Biochemist: The surface our binder covers is a patch of helices and loops on a multidrug ABC transporter ATP-binding protein from Flavobacteriia.

The target sequence is: MSIEINQISKSFNNQLALKNISFKINKGEIVGFLGPNGAGKTTLMRIICGYIKQNIGSIKICSLDKDSNEELVKSKIGYLAENNPLYKNMYIKEYLLFVGKLYNVNNLQNCVLKVMKQTGLLNEKNKKIQQLSKGFKQRVGLAAALIHNPEILILDEPTTGLDPNQLIEIRNLILELAKNKTILFSTHILQEVEKICDRIIIINNGEIIDDQSVSNLTKTKTSIENYFIKKTSI

The starting minibinder, 76 residues long, is: MRRRSSSSSLLDQLRPNTEFYRQILDNFPFNGSKKKKLLRAIDEAEEEFSLSDGNSEEQLEKFFDALFKRLYRALR

Predicted complex (target, then binder):
Amino acid sequence: MSIEINQISKSFNNQLALKNISFKINKGEIVGFLGPNGAGKTTLMRIICGYIKQNIGSIKICSLDKDSNEELVKSKIGYLAENNPLYKNMYIKEYLLFVGKLYNVNNLQNCVLKVMKQTGLLNEKNKKIQQLSKGFKQRVGLAAALIHNPEILILDEPTTGLDPNQLIEIRNLILELAKNKTILFSTHILQEVEKICDRIIIINNGEIIDDQSVSNLTKTKTSIENYFIKKTSI
Amino acid sequence: MRRRSSSSSLLDQLRPNTEFYRQILDNFPFNGSKKKKLLRAIDEAEEEFSLSDGNSEEQLEKFFDALFKRLYRALR
């Protein structure tokens, strides 16, 4: 069991953003986390990654209570935010070295080379981040999420805004990483769900409204897009 | 921008841009106590750099060395 979400609720200034959320993700699963904007996706991902705390409920990461084991749980999770703050005047290697130091990674120079190779950044290694295409900037964010070799990847809209070739490259990278990692990612590009995910979880208005295997949907000849629209319609 | 006229144009106003490191830390899920220790490590490395009068490339290398040494101690 990689992720266990138990009755999570979260409010901001008396507005409920998450309402009694519960689900489990098994080791090695690729799970699509779907929902309209404002449904609670980013809020939940930020709670899982330790950026904000829930008001009620608990989370276990690799069977560890998140709040009792903050440092150890942080080491098991890599996070790529939707608006990953890339530091334009930094060199790629400079950025990765700094992030790796914050995780206290052993053999840091070798780990930086390893993630740059893994994400296809070696030919760009001498560039500042501002010189990169959007697709390569996304690869830098993913490399930073990987520097400490996490068991779990949380990816918030990892393919948004990419052209078709860049999207295919990031998709293939996610699929390769999924061979050895548990992945929870959000996307509004629902065609990607059919190509990548084992399972979908749909959130709407802060509530889980469905949790369904992709294979079951394809057996019924239901497109993910039509299914999503039906489930989230008023 | 006068990039083609000087090989050191990027370095002319170079100082360690510790704002980026602070922004990275602020977006990193550390508890408050550890975050304070790491921010202090950045402050101290920045102060040590501001007291040096080396060339910008050499200064930047020295800043990185000082910063990473202080981060290592703060994370132990």

How do they meet?

Structural biologist: Every structure and binding outcome here is a computed prediction, not a measurement. The target offers a largely hydrophobic surface, with Tyr87 and Met90 on a loop and Tyr95, Phe98 and Leu102 on the adjoining helix. The binder covers it with Phe20, Tyr21 and Ile24 from helix 1, Phe28 from the following loop, and Phe68, Leu71 and Leu75 from helix 3.

Biochemist: Each trial mutates the best binder so far, the reference. The first changes tyrosine 21 to arginine, isoleucine 24 to valine and phenylalanine 28 to methionine. Help, hindrance or neither?

Structural biologist: Tyr21 hydrogen-bonds to target Glu94 and, like Ile24, lies against target Met90 and Phe98, while Phe28 meets target Leu102 and Tyr103. The set is a predicted hindrance. No reliable binding arrangement emerges, perhaps because hydrophobic packing suffers, though no single mutation can be blamed.

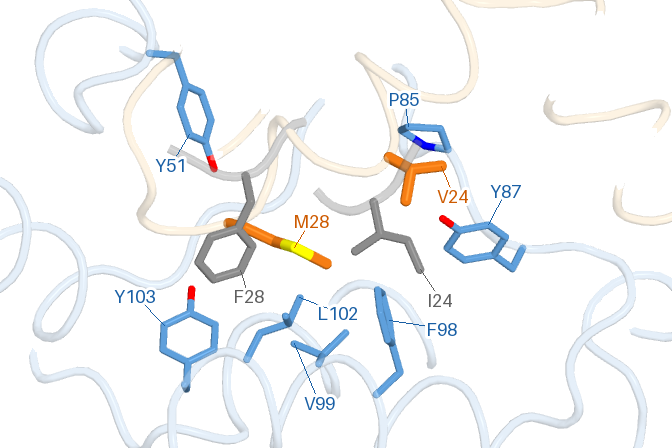
Phenylalanine 28 to methionine and isoleucine 24 to valine, with old side chains gray, new ones orange, and target residues including Tyr87, Phe98 and Leu102 blue. Here and below, any dashes link polar atoms that lie close in one sampled model; a bond that most other predictions lack is treated as absent in the text.

Biochemist: Is isoleucine 24 to alanine a gain or a loss?

Structural biologist: Ile24 nestles among target Tyr87, Met90, Tyr95 and Phe98. The prediction is a loss, with the binder's placement uncertain. A methyl group probably cannot fill that space in this arrangement.

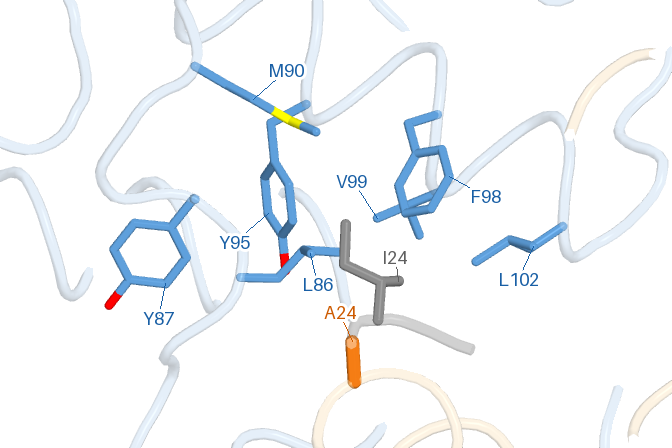
Isoleucine 24 to alanine, among target Tyr87, Met90, Tyr95 and Phe98.

Biochemist: What does isoleucine 42 to glutamine do to complex formation?

Structural biologist: Ile42, on helix 2, only grazes target Phe98. Complex formation is predicted to be disfavoured, and no clear pose results. So faint a contact explains little; a polar side chain may instead disturb the binder's own packing.

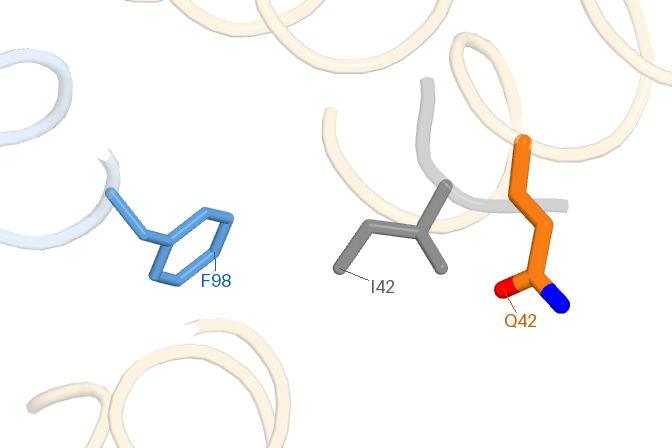
Isoleucine 42 to glutamine, overlaid on the earlier pose near target Phe98.

Biochemist: Does proline 16 to glutamate help or hinder?

Structural biologist: Pro16, in helix 1, has no lasting contact with the target. The mutation is predicted to help, and this becomes the reference. Glu16 rests against target Tyr87 and the binder shifts: Phe20 gains target Pro85 and Tyr95, while Tyr21 loses its hydrogen bond to target Glu94. The new contact may be responsible, or removing proline may let the helix settle differently.

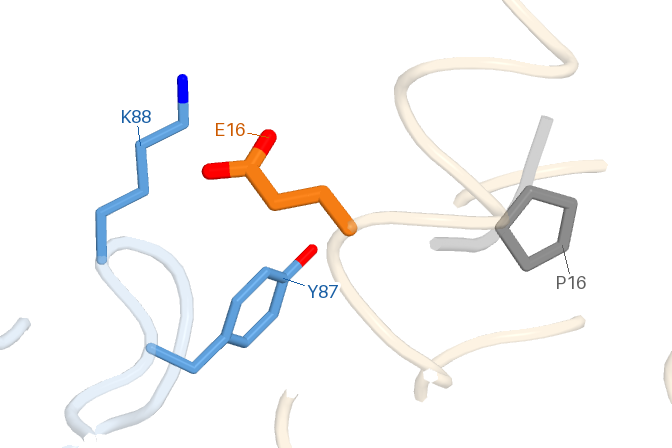
Proline 16 to glutamate near target Tyr87 and Lys88, with the old binder overlaid on the new pose.

Biochemist: Gain or loss for arginine 76 to tyrosine?

Structural biologist: Arg76, the binder's terminal residue, just brushes target Lys101. A large loss is predicted. The variant has no dependable pose, and that marginal contact does not explain the size of the effect.

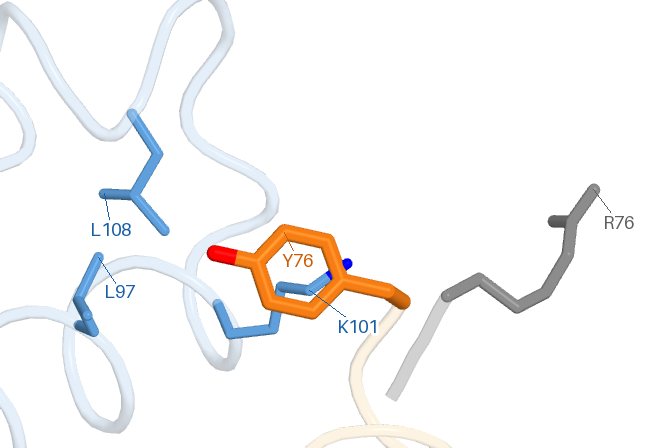
Arginine 76 to tyrosine, overlaid on the earlier pose near target Leu97, Lys101 and Leu108.

Biochemist: How does lysine 34 to leucine affect complex formation?

Structural biologist: Lys34, on helix 2, pairs with target Glu71 in the starting design but only skims target Asn104 in the reference. Complex formation is predicted to be strongly disfavoured, with no settled placement. Leucine may suit this polar edge poorly, though the contacts offer little evidence.

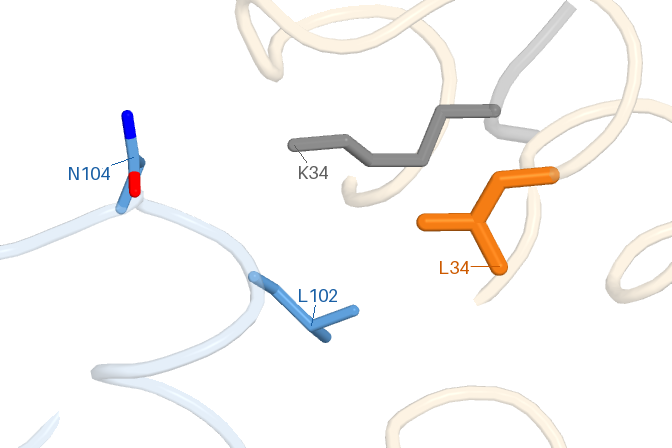
Lysine 34 to leucine, beside target Leu102 and Asn104.

Biochemist: What is your verdict on asparagine 17 to leucine, tyrosine 21 to tryptophan and phenylalanine 28 to tyrosine together?

Structural biologist: Asn17 touches target Tyr87, Tyr21 covers target Met90 and Phe98, and Phe28 meets target Leu102 and Tyr103. The prediction is a major hindrance. No trustworthy complex appears. The larger aromatics might crowd the interface, but the three effects cannot be separated.

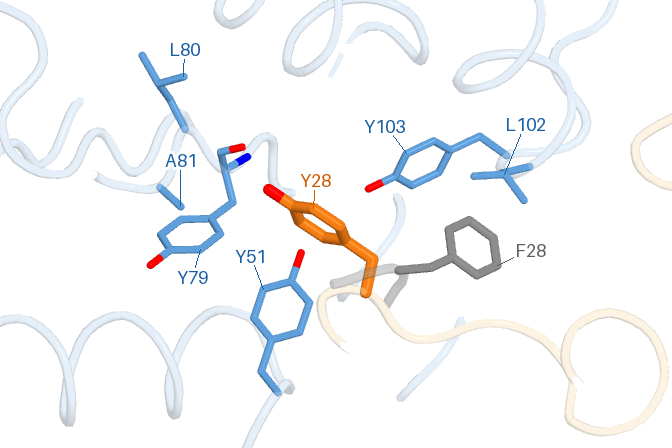
Phenylalanine 28 to tyrosine, overlaid on the earlier pose near target Tyr51, Leu102 and Tyr103.

Biochemist: Does binding gain or lose from tyrosine 72 to arginine?

Structural biologist: Tyr72, on helix 3, lies against target Leu97 and Lys101. Binding is expected to lose heavily, and the pose becomes uncertain. Arginine replaces a flat packing surface with a positive charge near that lysine, and both changes plausibly hurt.

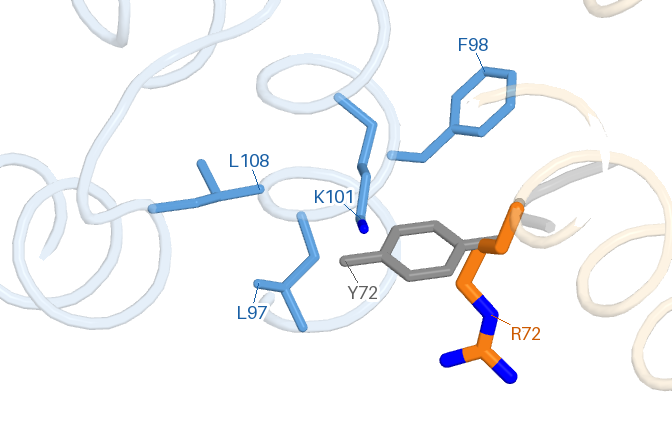
Tyrosine 72 to arginine, with target Leu97, Phe98, Lys101 and Leu108.

Biochemist: Predict complex formation after phenylalanine 68 to tryptophan.

Structural biologist: Phe68, also on helix 3, sits against target Glu94 and Phe98. Complex formation is predicted to be much less favourable. There is no reliable pose to inspect, but the double ring may be too bulky for the space.

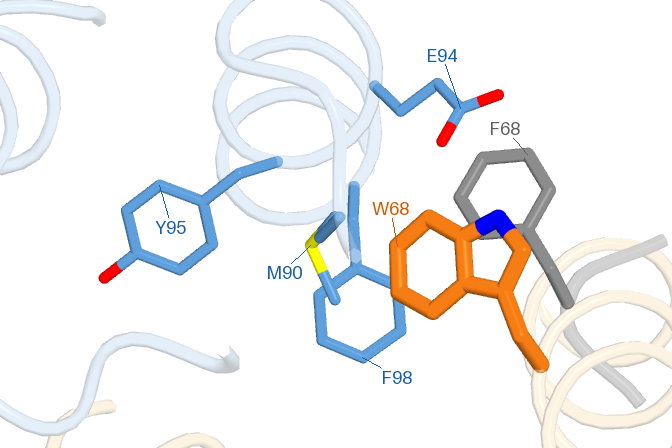
Phenylalanine 68 to tryptophan, with target Met90, Glu94, Tyr95 and Phe98.

Biochemist: Is phenylalanine 20 to glutamate a help, a hindrance or neither?

Structural biologist: Phe20 contacts target Pro85, Leu86, Tyr87, Met90 and Tyr95. The mutation is a predicted help and joins the reference. Glu20 forms a salt bridge with target Lys88, and the binder moves again. Tyr21 leaves target Phe98 for packing and a backbone hydrogen bond with target Tyr87, while Ile24 reaches target Pro85. The charge pair and the new fit along the loop seem to outweigh the lost ring.

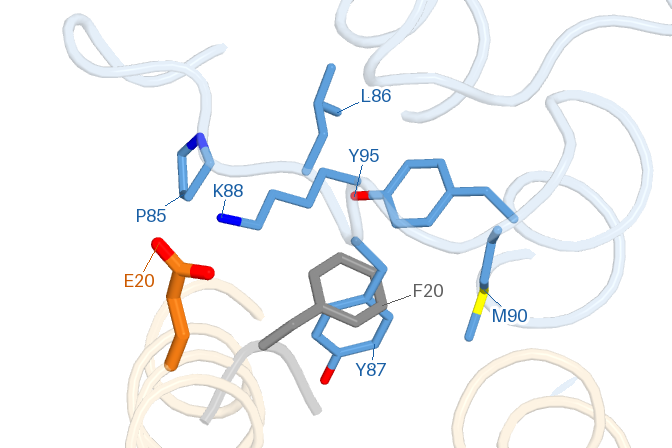
Phenylalanine 20 to glutamate, with target Pro85, Tyr87, Lys88 and Met90.

Biochemist: Take proline 29 to arginine with arginine 76 to aspartate. Gain or loss?

Structural biologist: Pro29, in the loop after helix 1, touches target Tyr51 and Lys74, with a backbone hydrogen bond to the latter. Arg76 hardly reaches target Lys101. The pair is a computed gain, and both are carried forward. Arg29 retains the tyrosine contact and the backbone bond, and adds a hydrogen bond to the backbone of target Gly50. Asp76 makes a salt bridge with target Lys101. Either could explain the gain, which comes even though binder Asp65 loses its bridge to target Lys128 and approaches the like-charged target Glu94.

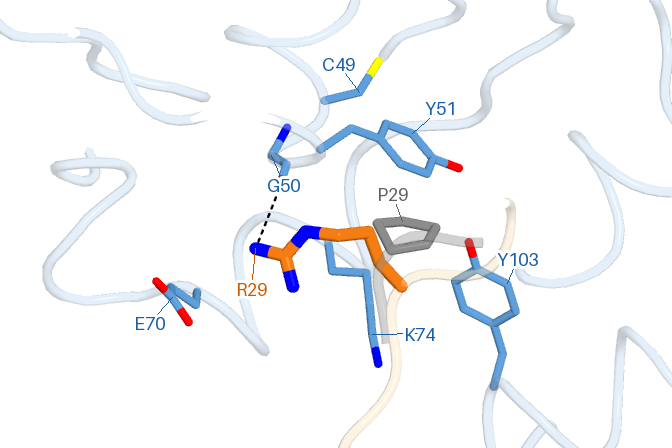
Proline 29 to arginine, with target Gly50, Tyr51 and Lys74.

Biochemist: What happens to complex formation with asparagine 17 to threonine, isoleucine 24 to alanine and asparagine 27 to glutamine?

Structural biologist: Asn17 now hydrogen-bonds to target Asn89, and Ile24 rests on target Pro85 and Tyr87. Asn27 touches that proline and has a backbone hydrogen bond with target Tyr51. Complex formation is predicted to be favoured, so all three enter the reference. Thr17 leans on target Lys88, and Ala24 keeps both of isoleucine's partners. Gln27 keeps its contacts and adds a hydrogen bond to the backbone of target Pro85, plausibly through its longer reach. Tyr21 also gains one to the backbone of target Asn89.

Alanine 24 alone is a predicted loss in the starting design, so the shifted pose or the accompanying mutations may reduce the need for bulk there. None of the three can take sole credit.

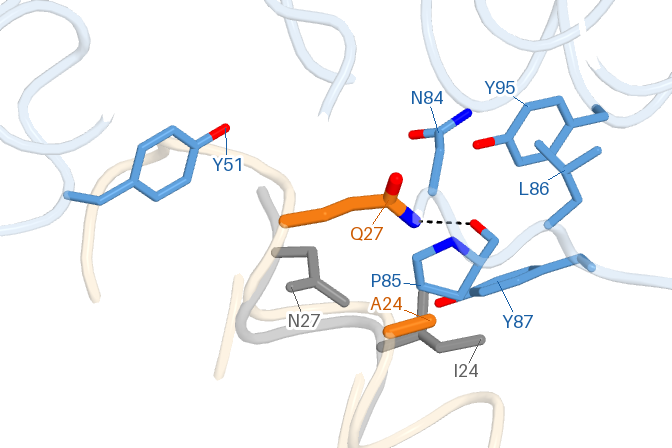
Asparagine 27 to glutamine and isoleucine 24 to alanine, with target Tyr51, Pro85 and Tyr87.

Biochemist: Do asparagine 31 to lysine and leucine 38 to lysine together help or hinder?

Structural biologist: Asn31, in a loop, has no regular partner on the target, while Leu38, on helix 2, presses against target Phe98. They are predicted to hinder severely, leaving no convincing pose. A charge against that hydrophobic ring is the likelier cause, although this trial does not isolate it.

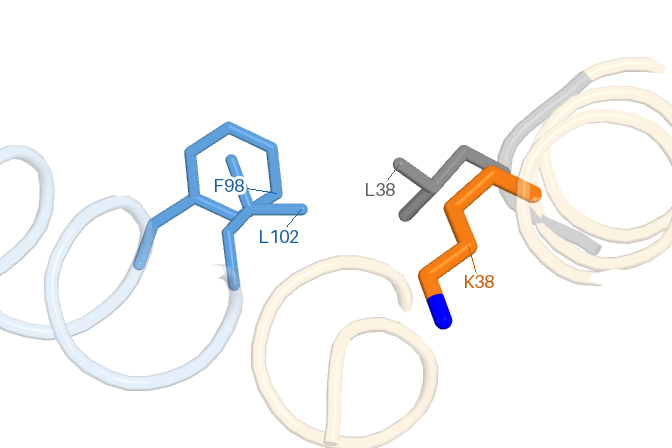
Leucine 38 to lysine, overlaid on the earlier pose near target Phe98 and Leu102.

Biochemist: Is lysine 35 to alanine a gain or a loss?

Structural biologist: Lys35, on helix 2, makes no persistent target contact. The modelled result is a loss. Ala35 makes none either, but Arg29 loses its hydrogen bond to target Gly50. Meanwhile Tyr21 gains one to the backbone of target Lys88, and Asp65 regains its bridge to target Lys128. These mixed changes give no clear explanation, and the effect is presumably indirect.

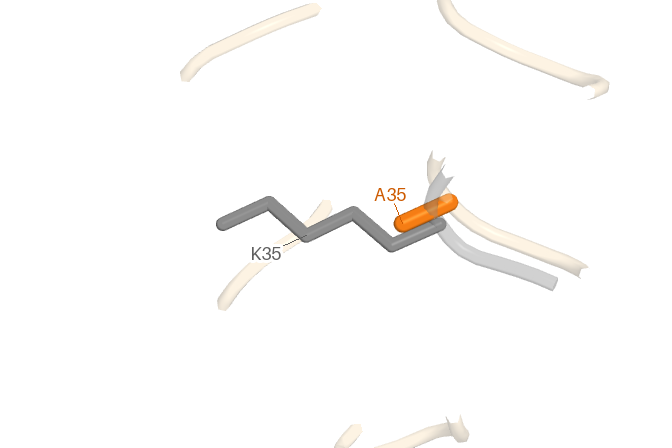
Lysine 35 to alanine, with no target residue close enough to draw.

Biochemist: How does complex formation respond to serine 5 to leucine?

Structural biologist: Ser5 lies in the binder's opening loop and does not engage the target. Complex formation is predicted to be about unchanged, so the reference stands. Leu5 finds no partner either, which is probably why.

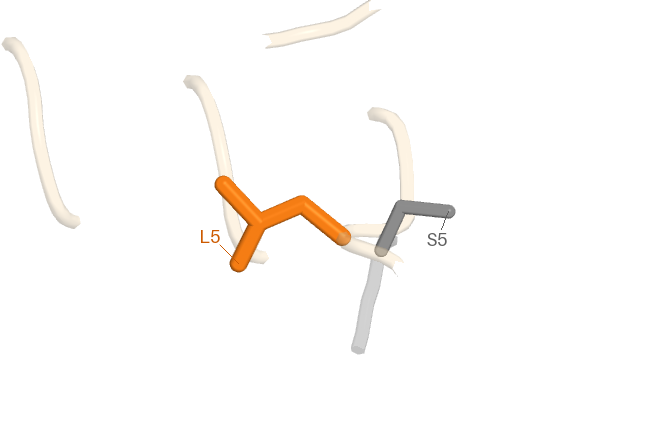
Serine 5 to leucine, with no target residue in drawing range.

Biochemist: Help, hindrance or neither for asparagine 31 to aspartate?

Structural biologist: Asn31 has no stable hold on the target. Neither, by the prediction, and the mutation is not kept. Asp31 also stays unengaged, so its charge seems to matter little.

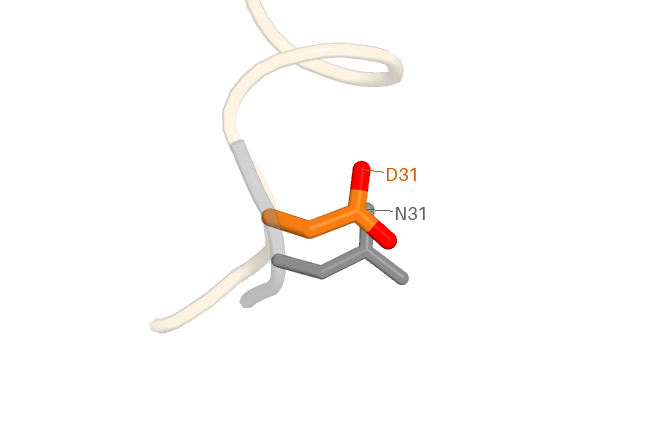
Asparagine 31 to aspartate, with no target residue near enough to show.

Biochemist: And asparagine 31 to serine with asparagine 55 to glutamate: gain or loss?

Structural biologist: Both are loop residues without consistent target contacts. The prediction is a wash, leaving the reference as it is. Neither replacement engages the target. This tolerance at binder position 31 adds suspicion to lysine 38 in the earlier pair, though lysine 31 is never tried alone.

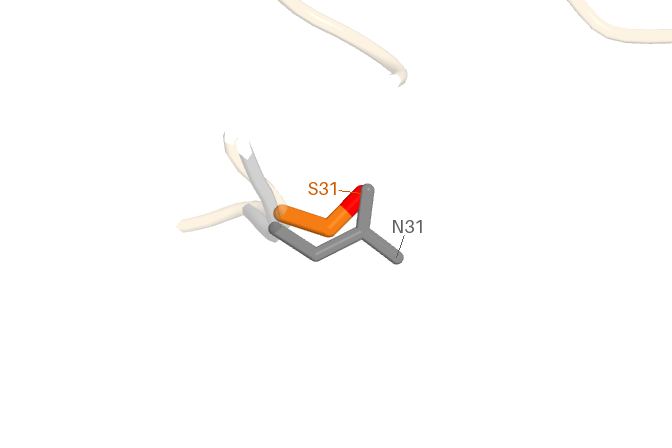
Asparagine 31 to serine, with no target residue close enough to appear.

Biochemist: Which design is best overall?

Structural biologist: The one carrying Glu16, Thr17, Glu20, Ala24, Gln27, Arg29 and Asp76. It is predicted to bind far better than the start, with a confidently modelled interface.

Its sequence is: MRRRSSSSSLLDQLRETTEEYRQALDQFRFNGSKKKKLLRAIDEAEEEFSLSDGNSEEQLEKFFDALFKRLYRALD

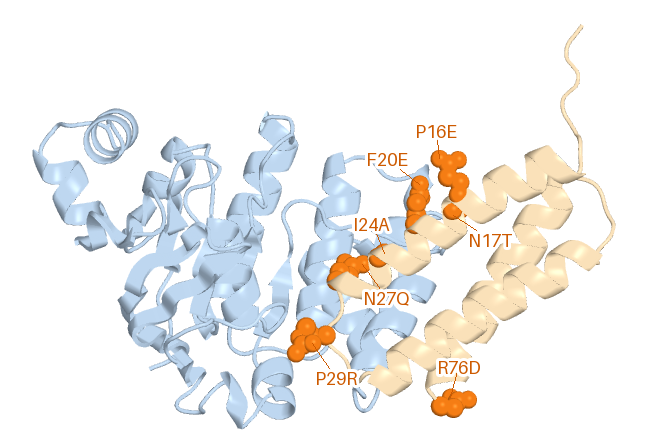
The whole final complex, with the target pale blue, the binder pale orange, and side chains that differ from the start as orange spheres.

Biochemist: So what does this target want from a binder?

Structural biologist: The predictions favour a hydrophobic centre with matched polar contacts around it. Binder Phe28, Leu38, Leu71, Tyr72 and Leu75 cover the target helix around Phe98 and Leu102, and binder Phe68 meets target Met90 and Glu94. Aromatic or aliphatic side chains of about these sizes appear to suit that centre.

At the rim, the favoured design has acids at binder positions 20 and 76, facing target Lys88 and Lys101. Long hydrogen-bond donors at 27 and 29 reach the target backbone at Pro85 and Gly50, and binder Tyr21 follows the target loop at Tyr87 and Asn89. Glutamate is preferred to proline at binder position 16. Only the two glutamates show their predicted benefit as single mutations.

On the binder, the predictions argue against positive charge at 72 and probably 38, tryptophan at 68, tyrosine at 76, and, in the starting pose, alanine at 24. They also favour keeping Lys34, Lys35 and Ile42, so a residue with little target contact is not automatically free to change.